Mutations of a minibinder against a fungal glutamine amidotransferase domain-containing protein

The site on this fungal glutamine amidotransferase domain-containing protein mixes nonpolar side chains with acidic and basic ones, across helices and adjoining loops. A binder has to cover the nonpolar surface while leaving the charges paired or exposed to water. The starting design is a 64-residue minibinder that meets the site with two helices. All structures and binding outcomes here are computed, and none is measured.

Target sequence: MQPSLRIAVLECDTPIGRTKEKYGGYGNLFKELLENGAKEVNAQHPPELDIRKYDVVNHEVYPELDDVDAILLTGSKYNSFDNDPWILKLVEFTRKVLAQKRVRLIGVCFGHQIIGRAMDVKVDRSDRGWEVSVVNVKMTDKGRELFGIKEGQELAIHQMHRDIVYTYPPSVEPLGQTDRCDVQGMYEKGRLVTVQGHPEFTGDIVEELLQSRHKQGIFDDKMFEEGMERVRRPHDGVKVGAAFLRFLLED

Starting binder sequence: KIYISEETREILYEMLSKIDKERMEVISKLAEGDDDDDDDDLKAEKAFLSAIFYFILAVLFEAQ

Folding the sequences together gives this model.
């Protein structure tokens, strides 16, 4: 009939500066991504979404699984391989979701890594450094099908990470890779989809992060300049948002 | 539910960190290795360390 998709967004961090002023939190940023993805799937009759936000860092509040159709884990500045109590609780909750087949998982950046960790693969600092700003991801056949990418083309997506999932869990289908990151996305039909990149990011958001991390000394001048050169390139964030919606609706 | 002291809770978090470090070393060896007899011992060690890790995790989040 007309059931709304009930999506719980687990906020794994809080944005800074102008991004916080504009959106208030990552939950609203993902709400915008998902709503735009819904319109891309069906402009005349977009799927209706019931999006609720849960602060799993400061409040450690989680939805009841019977109340939701999907869980989305956001990005974070925190290390997904750390053992802070809130991170361990998130891993344990993610395992509970993986142990059943009705409620589906979506993971973005940190969330992608938490799902990998919950599936018992290595998640750690990469020995190949940072990926920042718009990067082209080489797609597998499944990745092209899922994201609607034509044969011979790559997925353009913002990156902002130096930690990675090192190997694919046995049960998932690979979605893509870059020169610096072998595991750019994971898919299991009807259960999970993840991306290492940030479909929710805009050039304005990433520029602010580049400037902040450059000012803090985390990025040297060369890395900052290279990141700024790519920050305004076109990207496929809306296609990824649409793919998340198709995933939630697939049989 | 079980009740554990704050001191015991701190000890359990320390144990988790050590077990997770050893578990990640075993996982890394399995990712590098070929399929041979040494893999069976490593798979058993991974399963054992993982069982302990998730048991402690369940205790921490079910205890008061």
């Amino acid at each position: 009939m007309q059931p709304s998709l009930r999506i719980a967004v687990l906020e794994c961090d809080t944005p800074i500066g102008r991004t916080k002023e504009k959106y208030g939190g990552y939950g609203n940023l993902f709400k915008e991504l998902l709503e735009n993805g819904a319109k891309e799937v069906n402009a005349q009759h977009p799927p209706e979404l019931d999006i609720r936000k849960y602060d799993v860092v400061n409040h450690e509040v989680y939805p009841e699984l019977d109340d939701v159709d999907a869980i989305l884990l956001t990005g974070s500045k925190y290390n997904s391989f750390d053992n802070d109590p809130w991170i361990l609780k998130l891993v344990e909750f993610t395992r509970k979701v993986l142990a059943q087949k009705r409620v589906r998982l979506i993971g973005v950046c940190f969330g992608h890594q938490i799902i990998g960790r919950a599936m018992d693969v290595k998640v750690d600092r990469s020995d190949r450094g940072w990926e920042v700003s718009v990067v082209n991801v080489k797609m597998t056949d499944k990745g092209r099908e899922l994201f609607g990418i034509k044969e011979g083309q790559e997925l353009a997506i913002h990156q902002m990470h130096r930690d990675i999932v090192y190997t694919y869990p046995p049960s998932v289908e690979p979605l893509g890779q870059t020169d610096r990151c072998d595991v750019q996305g994971m898919y299991e039909k009807g259960r999970l989809v993840t991306v290492q990149g940030h479909p929710e990011f805009t050039g304005d958001i990433v520029e602010e992060l580049l400037q902040s991390r450059h000012k803090q000394g985390i990025f040297d001048d060369k890395m900052f300049e290279e990141g700024m050169e790519r920050v305004r390139r076109p990207h496929d964030g809306v296609k990824v948002g649409a793919a998340f919606l198709r995933f939630l609706l697939e049989d | 539910k079980i009740y554990i002291s704050e001191e015991t809770r701190e000890i359990l978090y320390e144990m988790l960190s050590k077990i997770d470090k050893e578990r990640m070393e075993v996982i890394s060896k399995l990712a590098e290795g070929d399929d041979d007899d040494d893999d069976d011992d490593l798979k058993a060690e991974k399963a054992f360390l993982s069982a302990i890790f998730y048991f402690i995790l369940a205790v921490l989040f079910e205890a008061q």

The first variant carries Glu62→Tyr in binder helix 2, where the glutamate only grazes target Lys96. Computed binding falls sharply, and the starting design remains the incumbent, the best design so far. The variant cannot be placed reliably on the target, so the cause is uncertain, though a bulky neutral ring may be a poor substitute for an acid near lysine.

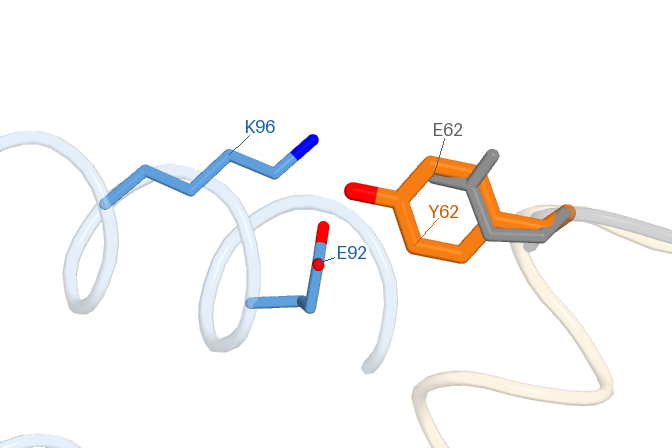
Glu62→Tyr overlaid on the earlier design's pose near target Glu92 and Lys96, with the old side chain gray, the new one orange and target residues blue. Dashes in these pictures mark polar contacts in a single prediction; some don't hold up in repeat predictions, and the text doesn't count them.

Leu16→Ala shortens a helix 1 side chain that lightly touches target Leu88. The variant is superior by the score and becomes the incumbent. Ala16 has no steady target contact, but binder Phe53 now rests against target Leu88, and binder Ile27 against target Asp120. Removing bulk may let the helices settle closer to the site.

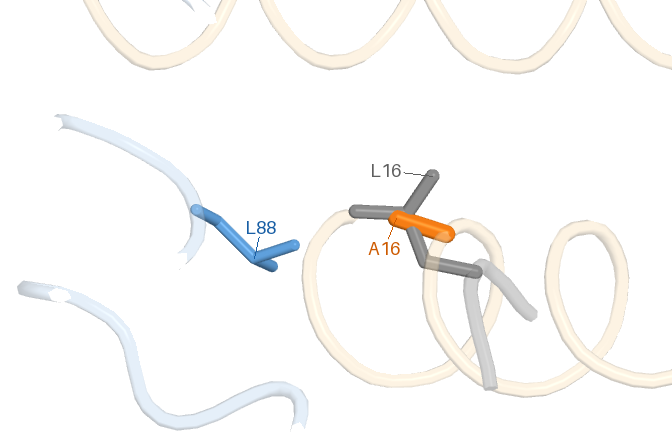
Leu16→Ala beside target Leu88.

Ser17→Leu replaces a helix 1 serine that lies against target Asn83 and hydrogen-bonds to it. The mutation is expected to hurt and is dropped. Leucine still touches Asn83, without the hydrogen bond. Contacts also shift elsewhere: binder Tyr13 gains a bond to the Asn83 backbone, while binder Tyr54 loses its bond to target Arg95 and binder Phe61 leaves target Glu92. The larger side chain may nudge the whole binder out of position.

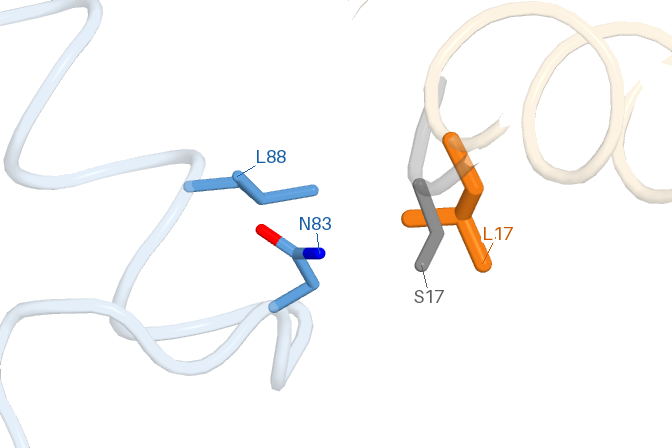
Ser17→Leu with target Asn83 and Leu88.

Met15→Ile and Ile27→Leu come together in helix 1. Met15 has no lasting target contact, whereas Ile27 lies against target Asp120, Val121 and Lys122. By the model, this variant is far less likely to bind, and the incumbent stands. No dependable arrangement of the complex emerges, and this variant alone cannot separate the two mutations.

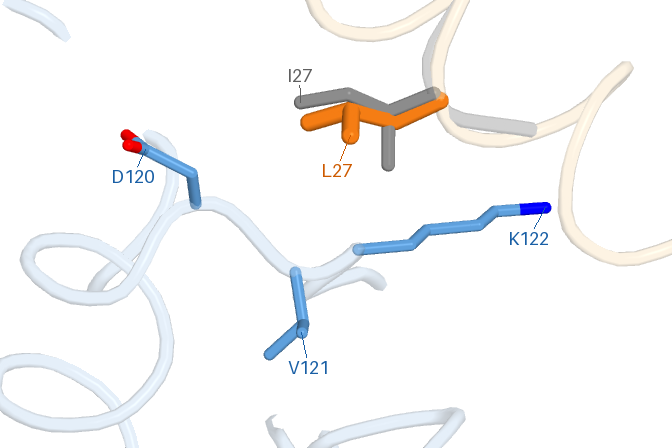
Ile27→Leu overlaid on the earlier pose, with target Asp120, Val121 and Lys122.

The next variant combines Ser17→Glu, at the serine bonded to target Asn83, with Glu62→Asp, at a glutamate that forms a salt bridge with target Lys96 in the incumbent. It is far inferior by the score, and neither mutation is kept. Its position on the target is unresolved. Crowding at position 17 and the shorter reach of aspartate are both possible causes.

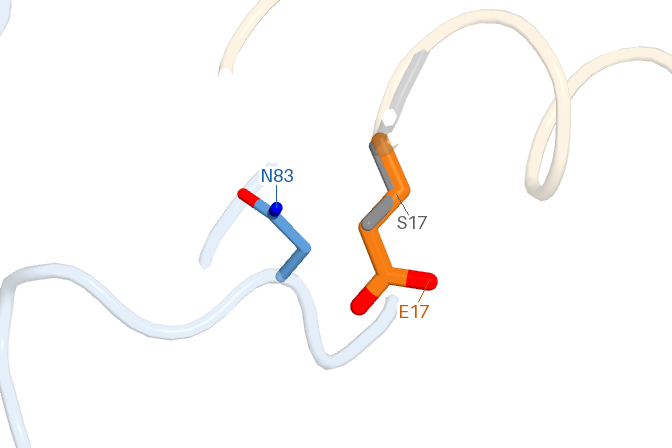
Ser17→Glu overlaid on the earlier pose, beside target Asn83.

Lys46→Phe replaces a helix 2 lysine that hydrogen-bonds to the backbone of target Asp120. Computed binding is about the same, so the incumbent stays. Phe46 and binder Tyr54 pack against Asp120, and binder Met24 and Ser28 engage target Lys122, but binder Ile27 loses target Asp120 and Val121. The gains and losses plausibly cancel.

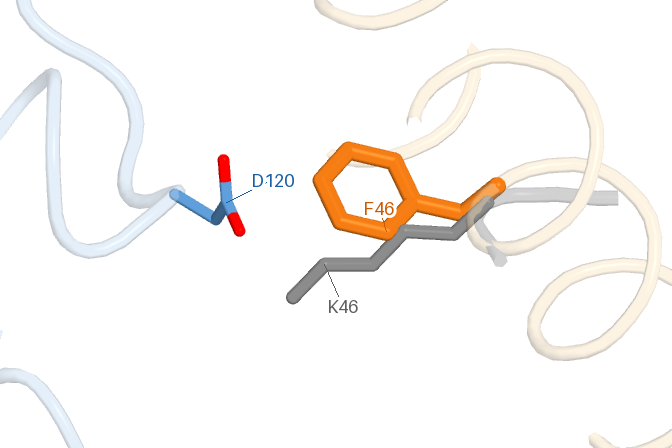
Lys46→Phe beside target Asp120.

Tyr54→Trp enlarges a helix 2 ring that rests on target Arg95 and hydrogen-bonds to both Arg95 and Asp120. Computed binding goes up, and the mutation is carried forward. Tryptophan keeps a hydrogen bond to Asp120 and covers target Val91, Arg95, Ala118 and Asp120. The indole probably suits this mixed patch because it offers a broad nonpolar face along with a hydrogen-bond donor.

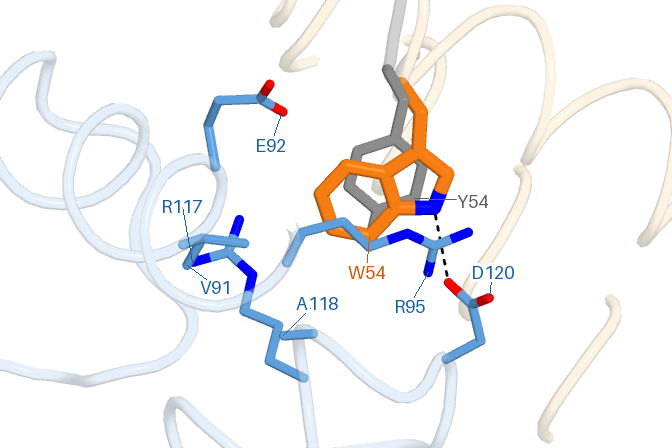
Tyr54→Trp among target Val91, Arg95, Ala118 and Asp120.

Met24→Asp puts an acid in helix 1 where methionine brushes target Val121 and Lys122. The change is expected to hurt badly and is discarded. The model gives no trustworthy complex to inspect. Aspartate is a poor helix former and is costly to shield from water, either of which could outweigh any attraction to Lys122.

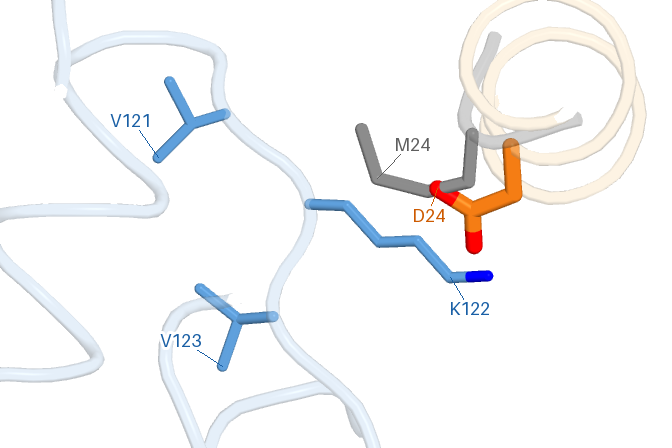
Met24→Asp overlaid on the earlier pose, near target Val121, Lys122 and Val123.

Ile19→Val, at a helix 1 position with no steady target contact, is paired with Phe53→Tyr, at the helix 2 ring lying on target Leu88. The pair is inferior by the score and is not retained. Val19 also stays clear of the target, Tyr53 only skims Leu88 and Arg117, and binder Ser17 loses its packing against target Asn83. The added hydroxyl may fit poorly beside leucine, or valine may loosen the binder's own core.

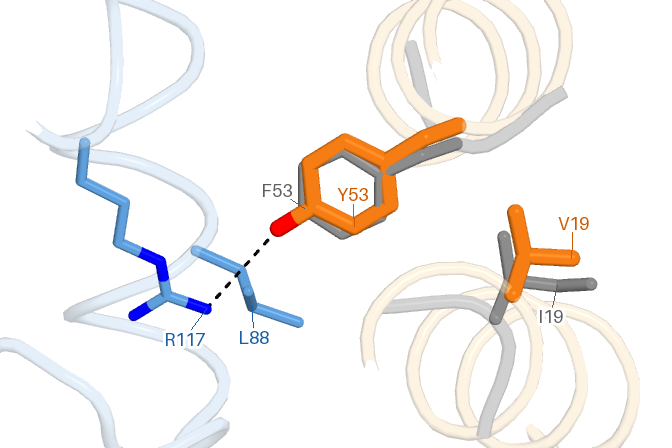
Phe53→Tyr and Ile19→Val, with target Leu88 and Arg117.

Lys46→Phe returns alongside Ala58→Glu, both in helix 2. In the incumbent, Lys46 makes marginal contact with target Asp120, as does Ala58 with target Glu92. This variant is more likely to bind, by the model, and takes over as the incumbent. Phe46 lies against Asp120, Glu58 hardly reaches Glu92, and binder Asp20 gains a hydrogen bond to target Asn83. The contacts do not explain why an acid near Glu92 would help, and neither mutation is tested alone in this background.

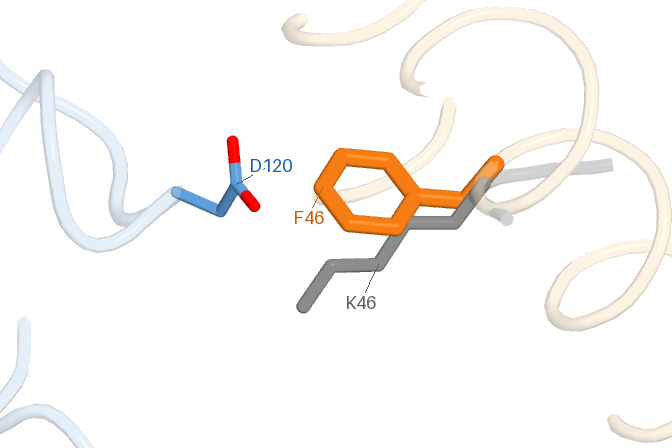
Lys46→Phe in the double variant, beside target Asp120.

Ala31→Leu extends a helix 1 residue that has no regular contact with the target. The score is essentially level, and alanine stays. Leucine reaches target Lys122 and Thr167, and binder Ile27 also packs against Lys122. These contacts may be too exposed to add much.

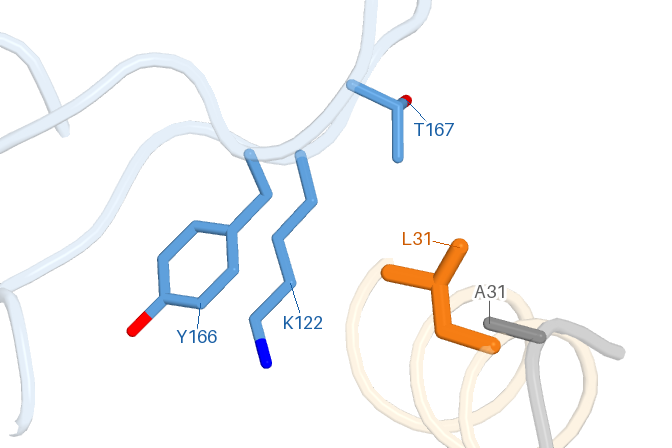
Ala31→Leu with target Lys122, Tyr166 and Thr167.

Trp54→Tyr restores the original residue where tryptophan spans target Val91, Arg95, Ala118 and Asp120. Computed binding goes down, so tryptophan is retained. Tyrosine still bonds to Asp120 and touches both it and Arg95, but loses Val91 and Ala118. This supports nonpolar coverage as the source of tryptophan's advantage.

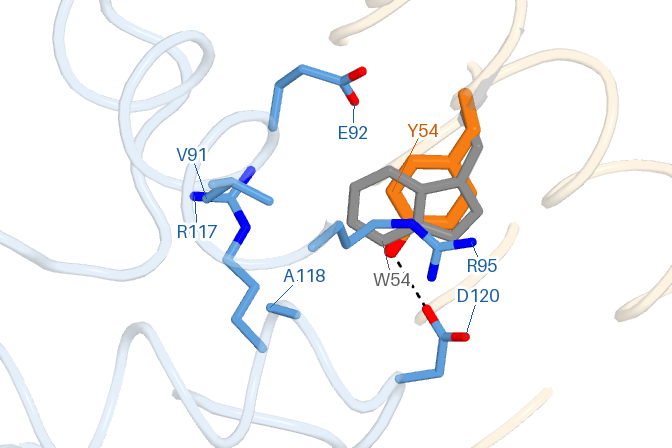
Trp54→Tyr among target Val91, Arg95, Ala118 and Asp120.

Phe46→Tyr adds a hydroxyl to the binder ring resting on target Asp120. The model rates this variant less likely to bind, and it is set aside. Tyr46 keeps the packing and adds a hydrogen bond to the Asp120 backbone, but the salt bridge from binder Glu62 to target Lys96 disappears. The new bond may not repay that loss and the cost of stripping water from the hydroxyl.

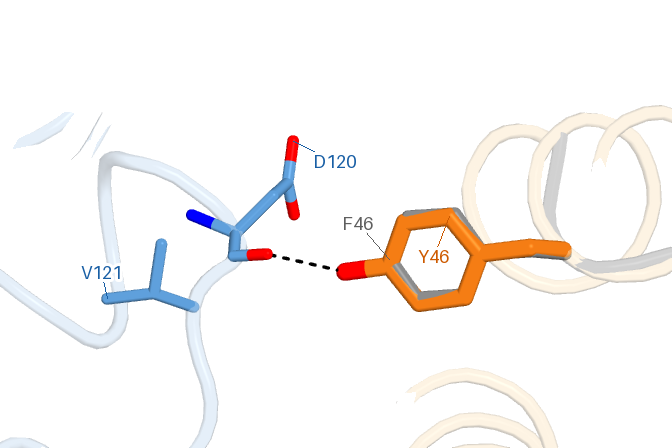
Phe46→Tyr with target Asp120 and Val121.

Ile27→Leu is next made alone, at a binder residue that now just grazes target Lys122. Computed binding holds roughly steady, leaving the incumbent in place. Leucine sits against target Val121 and Lys122 to no evident benefit. Its tolerance here casts suspicion on Met15→Ile in the earlier pair, although the background has since changed.

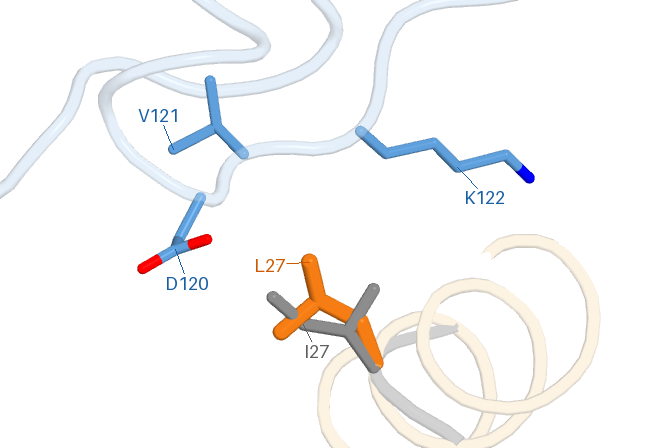
Ile27→Leu with target Asp120, Val121 and Lys122.

Ser17→Ala removes the binder hydroxyl bonded to target Asn83, and Ile27→Leu again alters the residue near target Lys122. By the score, the pair is comparable to the incumbent, and it is not adopted. Ala17 still touches Asn83 and Leu27 meets target Val121 and Lys122, but the hydrogen bonds to Asn83 from binder positions 17 and 20 are gone. Unless Leu27 masks a loss, small size seems to matter more than hydrogen bonding at position 17.

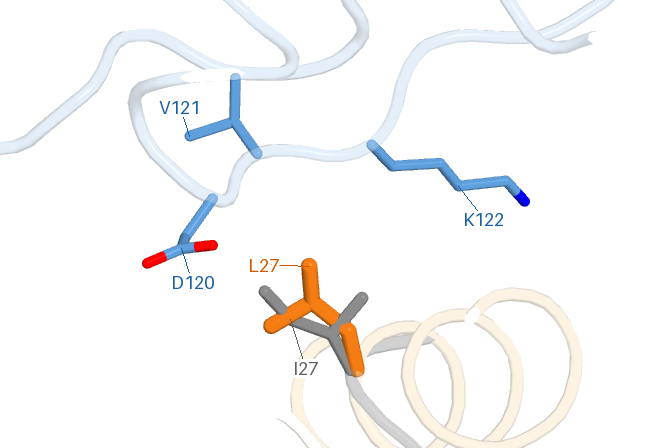
Ile27→Leu in the double variant, with target Asp120, Val121 and Lys122.

The best design overall carries Leu16→Ala, Lys46→Phe, Tyr54→Trp and Ala58→Glu. It is far superior to the start by the score, and its interface is predicted with confidence.

Final binder sequence: KIYISEETREILYEMASKIDKERMEVISKLAEGDDDDDDDDLKAEFAFLSAIFWFILEVLFEAQ

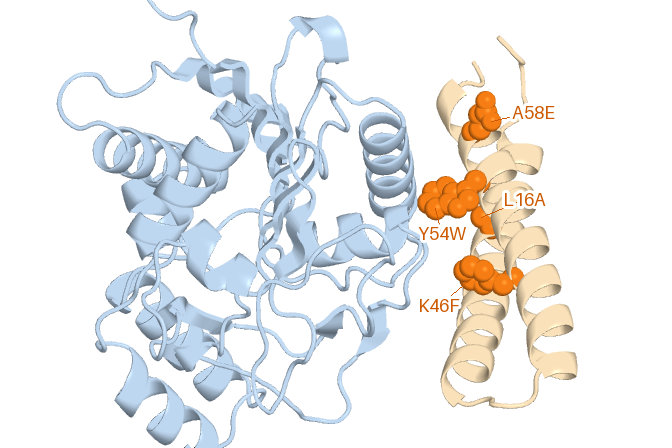
The final complex, with the target pale blue, the binder pale orange and side chains that differ from the start as orange spheres.

The predictions favor a largely aromatic face on binder helix 2. Trp54 covers target Val91 and Ala118 while bonding to Asp120, and Phe53, Leu57 and Phe61 join Tyr13 of helix 1 around target Leu88. Binder position 46 prefers phenylalanine to tyrosine, though its gain over lysine appears only in the variant that also brings Glu58. Polar contacts surround this face: binder Asp20, Arg23 and Glu62 form salt bridges with target Arg117, Asp120 and Lys96, respectively, and binder Ser28 bonds to target Lys122.

On helix 1, the predictions favor small residues at positions 16 and 17 and methionine over aspartate at 24, while extra packing at 27 or 31 adds little. They argue against tyrosine at 46, 54 or 62 and, less certainly because the mutations came in pairs, against isoleucine at 15, glutamate at 17, valine at 19, tyrosine at 53 and aspartate at 62.